User: A tryptophan on a helix stands out at this site on a metal-dependent phosphohydrolase from Cytophagales. The binder is a nanobody, numbered sequentially along its chain.

Target: MELIPACQYILDELTRNLSPQLTYHCVQHTLDVVAQSARLAAAEGITDPTESAILQTAAYYHDAGFIRTYDEHEEEGCRMAQAILPGFGYSQAQIEAVCKLIRVTKIPQSPESLAEQIICDADLDYLGRDDYPVISQTLYTEWIAYKKLPDPARWLPVQVSFLGNHRYFTQTNQLLREPVKQQALEKIKALLAI

Starting nanobody: QVQLQESGGGLVQPGGSLTLSCAASGYDIFLNIVGWFRQAPGKENEGVAAIVVVFDSKTYADSVKGRFTISRDNAKDTVYLRMNSLKPEDTAIYYCASGGIFSVRRGEMDYWGQGTQVTVSS

What surrounds that tryptophan?

Model: The target's W143 belongs to a largely nonpolar surface that includes helical V158 and F162 and the loop residues I107 and P108. All structures and binding outcomes here are computed estimates, and none has been measured.

User: How's binding affected by F55H+F102W in the nanobody?

Model: Very negatively, by prediction, and no reliable pose emerges. F55 originally packs against target I107, W143 and F162, while F102 nestles among I107, P108, L124, F162, N165 and H166. Histidine may be too polar or tryptophan too bulky, but the two effects can't be separated.

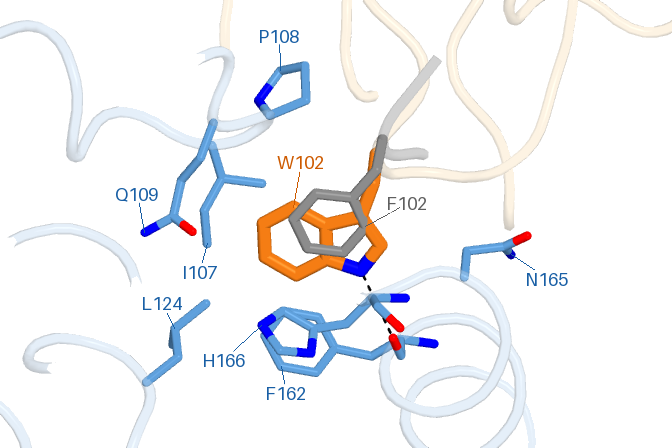
F102W near target I107, P108, F162 and H166, with the old side chain gray, the new one orange and target residues blue. Throughout, dashed lines are the polar contacts of just the one model drawn; only those that persist from model to model count as bonds in the text.

User: Does I33V+G100W+S103T make this a better binder?

Model: No, a far worse one is predicted, with its placement uncertain. I33 rests on target P108, while G100 and S103 only graze N165 and P108, respectively. Tryptophan could crowd CDR3, though any of the three edits may be responsible.

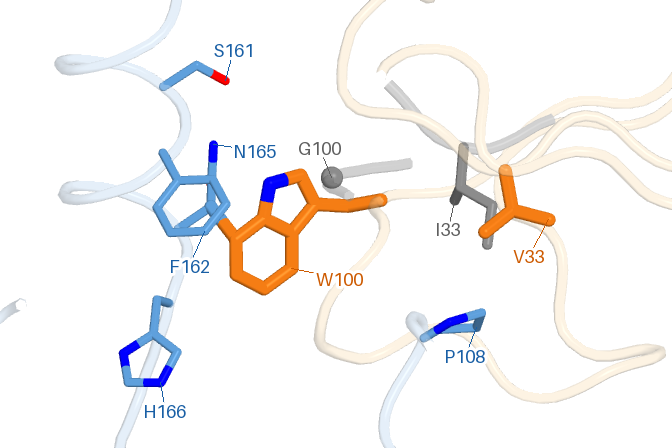
G100W and I33V near target P108, F162 and N165.

User: Does the nanobody bind the target better with L31I+F102G?

Model: No, worse in the prediction, and without a dependable pose. L31 lies against target P157 and V158, and isoleucine reshapes that side chain. Glycine deletes the extensively packed F102 ring, plausibly the greater loss.

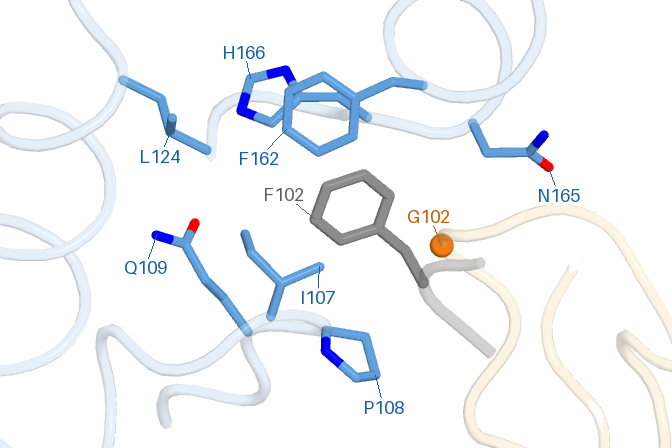
F102G near target I107, P108, L124 and F162.

User: Tell me if D28S+I33T+V52A compromises binding.

Model: Yes, predicted binding is severely compromised, leaving no trustworthy arrangement. Serine lacks the charge for D28's salt bridge to target R154. The other edits trim side chains that cover the target loop, I33 at P108 and V52 at I107 and P108. Each could contribute.

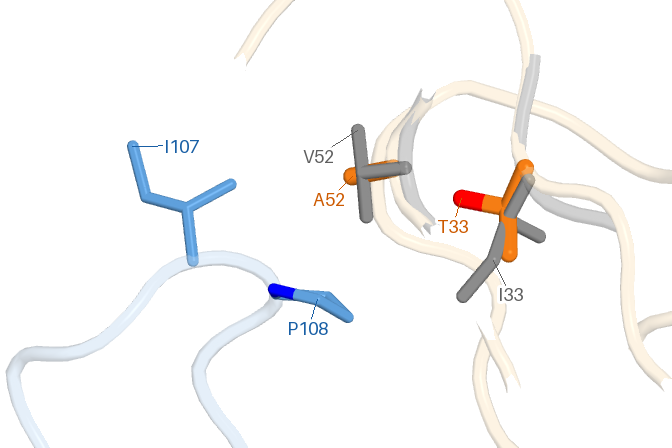
V52A and I33T beside target I107 and P108.

User: Evaluate S57A: better binder, worse binder, or equivalent?

Model: A much worse binder, as modelled, with no settled pose. S57 hydrogen-bonds to the backbone of target I107. Alanine removes only the hydroxyl, suggesting that this bond helps anchor CDR2.

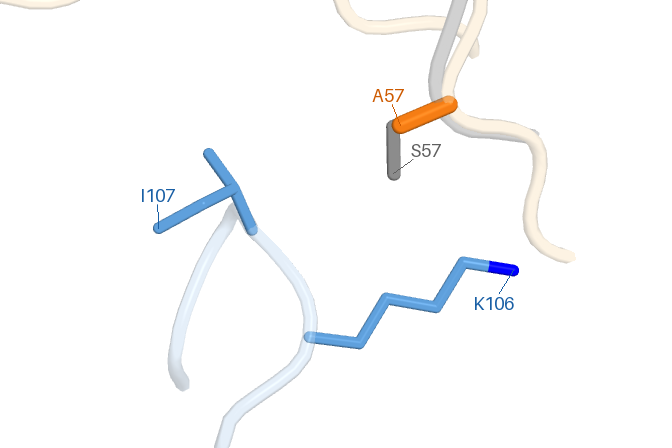
S57A, laid onto the earlier pose, beside target K106 and I107.

User: Predict the direction in which L31Q shifts affinity.

Model: Downward; affinity likely drops sharply, and the docking becomes uncertain. Besides packing on target P157 and V158, L31 hydrogen-bonds through its backbone to S161. Glutamine keeps that backbone, so the likelier problem is a flexible polar amide against nonpolar residues.

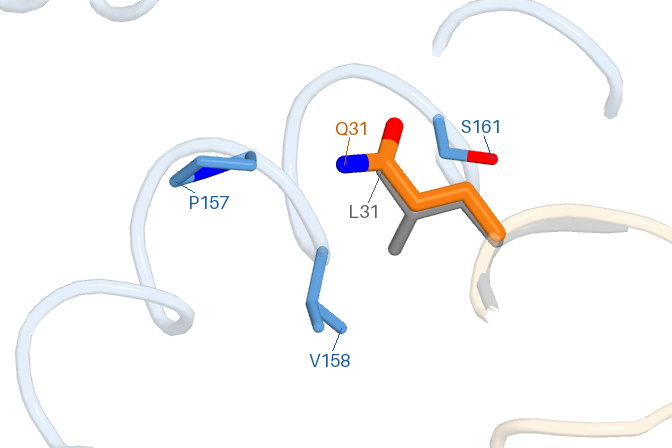
L31Q, laid onto the earlier pose, near target P157, V158 and S161.

User: How's binding affected by L31Y?

Model: Positively, according to the prediction, making this the best design so far. Y31 retains leucine's contacts with target P157, V158 and S161 and also packs against R154. Its broad ring probably supplies the nonpolar surface glutamine lacks while reaching farther along the helix.

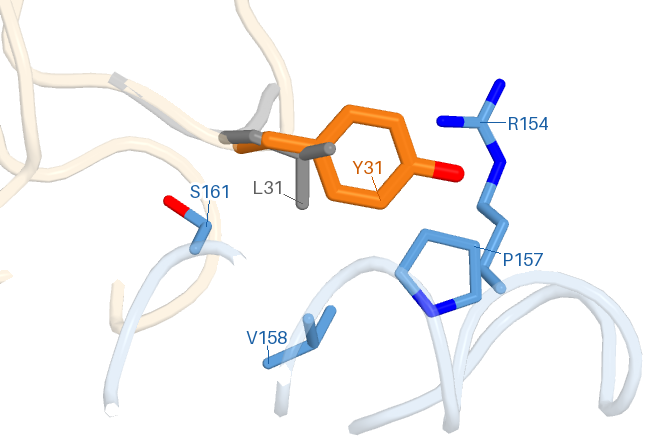
L31Y against target R154, P157, V158 and S161.

User: Does adding K58W+I101L make it a better binder?

Model: No, it is expected to be far worse, and no convincing pose remains. K58 makes a backbone hydrogen bond to target K106, and I101 packs on S161 and F162. Tryptophan might disturb CDR2, or leucine's different branching might fit poorly, but the contacts don't settle it.

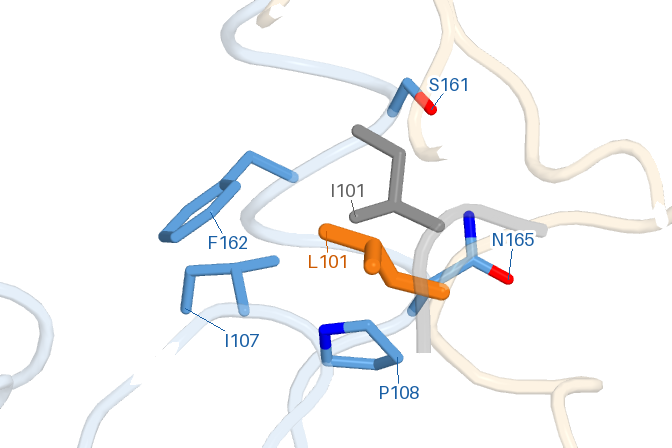
I101L, laid onto the earlier pose, near target S161, F162 and N165.

User: Does it bind the target better with V54A+D56N?

Model: Yes, better as computed, so both edits join L31Y in the best design so far. A54 touches target W143 and V158 as valine does. N56 hydrogen-bonds to target D71, whereas D56 has no lasting contact. The binder's F30 also gains L149, and F55 trades I107 for V158. Replacing an acid near another acid with a hydrogen-bond donor plausibly helps, though neither edit is tested alone.

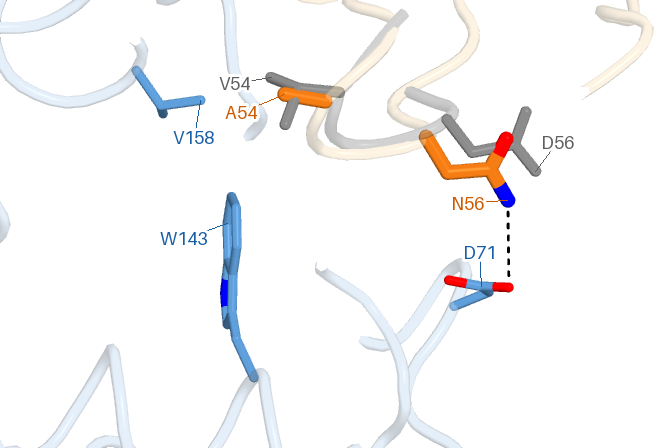
V54A and D56N near target D71, W143 and V158.

User: Tell me if F55L+G107E compromises binding.

Model: No, predicted binding is intact and about the same, so neither edit is kept. L55 holds target W143 and exchanges V158 and F162 for I107. The binder's position 107, in CDR3, makes no consistent contact either way. V52 and F102 lose target P108, and A54 loses V158. Position 55 apparently can do without an aromatic ring.

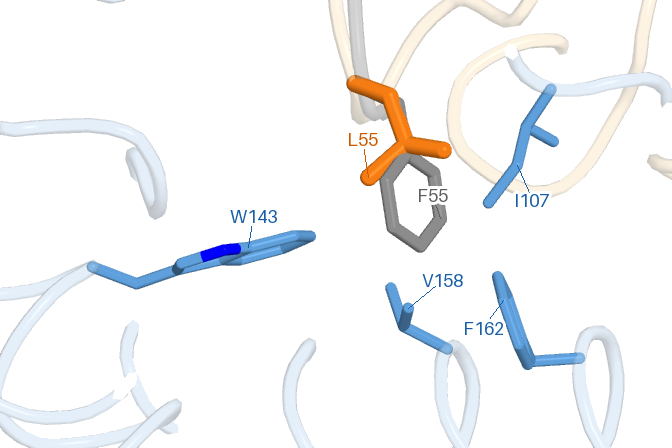
F55L among target I107, W143, V158 and F162.

User: Evaluate D28P+F55Y: better, worse, or equivalent?

Model: Far worse, by prediction, with no credible placement. Proline removes the charge paired with target R154 and constrains the CDR1 backbone. Tyrosine adds a hydroxyl to a ring that sits among target W143, V158 and F162. Either could be costly.

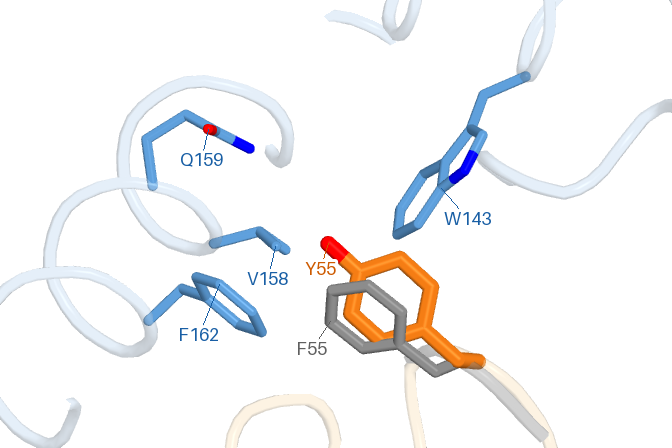
F55Y, laid onto the earlier pose, near target W143, V158 and F162.

User: Which way does G100K shift affinity?

Model: Neither direction; affinity is likely about unchanged, and glycine stays. K100 packs against target N165, which glycine only brushes, and I101 swaps S161 for N165. There seems to be room for a long, flexible side chain, but little reward.

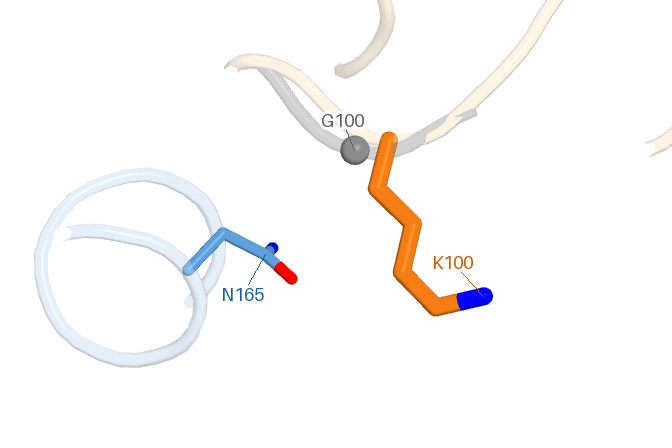
G100K beside target N165.

User: How's binding affected by G100S+F102S?

Model: Very negatively in the model, which yields no reliable pose. A small polar serine can hardly replace F102's packing on target I107, P108, F162, N165 and H166. Since position 100, beside N165, tolerates lysine, the missing ring is the likelier cause.

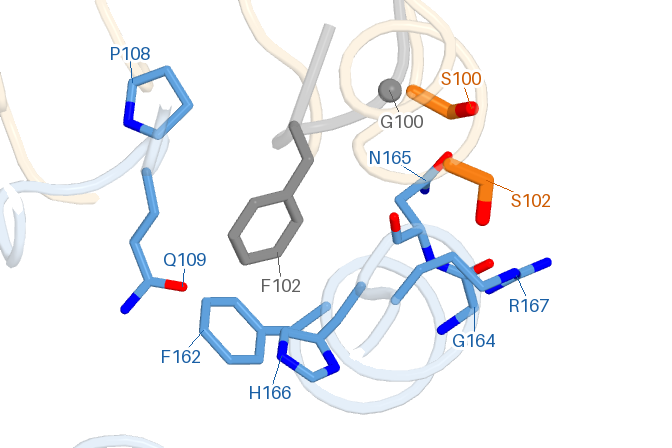
F102S and G100S, laid onto the earlier pose, near target P108, F162, N165 and H166.

User: Does Y31L+A54V+F55L make this a better binder?

Model: No, a worse one is predicted. L31 gives up target R154, V54 gives up V158, and L55 trades V158 and F162 for I107. Elsewhere, F30 loses V158, I101 loses S161 and F102 loses P108. Because F55L is tolerated alongside G107E, suspicion falls on the two reversions, which thin the packing along the target helix.

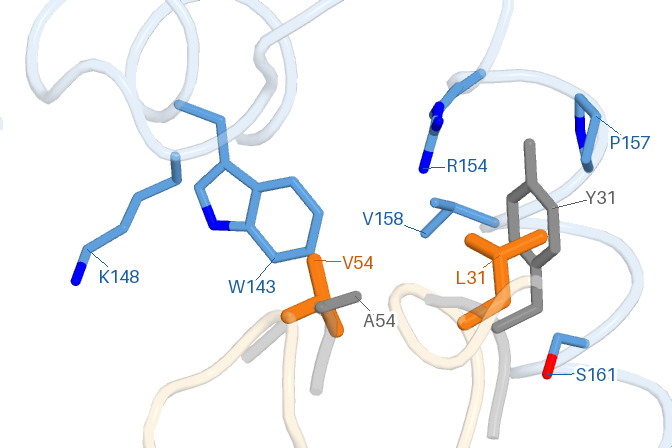
Y31L and A54V near target W143, R154, P157 and V158.

User: Does the nanobody bind better with I33R+F55L+G107E?

Model: Yes, it is predicted to bind better, and all three edits are kept. R33 packs on target P108 as isoleucine does, L55 again exchanges V158 and F162 for I107 while holding W143, and E107 has no stable contact. V52 loses P108, but the backbones of I101, F102 and S103 all gain hydrogen bonds to target N165. As F55L+G107E changes little, I33R makes the difference in this background. It may help position CDR3, though its own contact doesn't explain how.

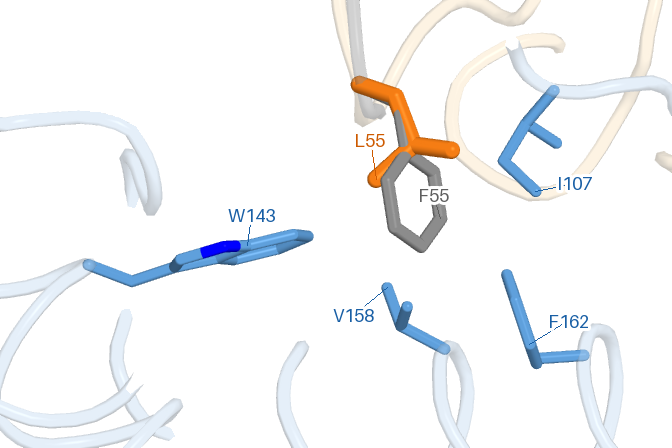
F55L beside target I107, W143, V158 and F162.

User: Which design comes out best overall?

Model: That last variant, carrying L31Y+I33R+V54A+F55L+D56N+G107E. It has a confidently modelled interface and is predicted to bind far better than the start.

Final nanobody: QVQLQESGGGLVQPGGSLTLSCAASGYDIFYNRVGWFRQAPGKENEGVAAIVVALNSKTYADSVKGRFTISRDNAKDTVYLRMNSLKPEDTAIYYCASGGIFSVRREEMDYWGQGTQVTVSS

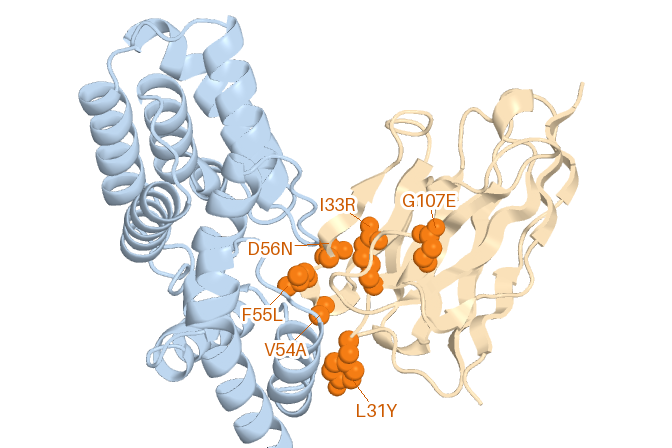
The final complex, with the target pale blue, the binder pale orange and the side chains that differ from the start as orange spheres.

User: What does this target want from a binder?

Model: The predictions favor nonpolar packing edged with hydrogen bonds. In CDR1, that means F30 and tyrosine at 31 against the target helix around R154 and V158, D28 paired with R154, and, alongside L55 and E107, arginine at 33 over P108.

In CDR2, they favor leucine or phenylalanine at 55 against target W143, small A54 together with N56 bonding to D71, and the S57 hydroxyl on the I107 backbone. In CDR3, they favor keeping I101 on target F162 and phenylalanine at 102 between the P108 loop and F162, with the binder's backbone bonding to N165.

The clearest things to avoid are glutamine at 31 and loss of the hydroxyl at 57. Replacing F102, removing D28's charge and making position 55 more polar also look unfavorable, although those edits appear only in combinations.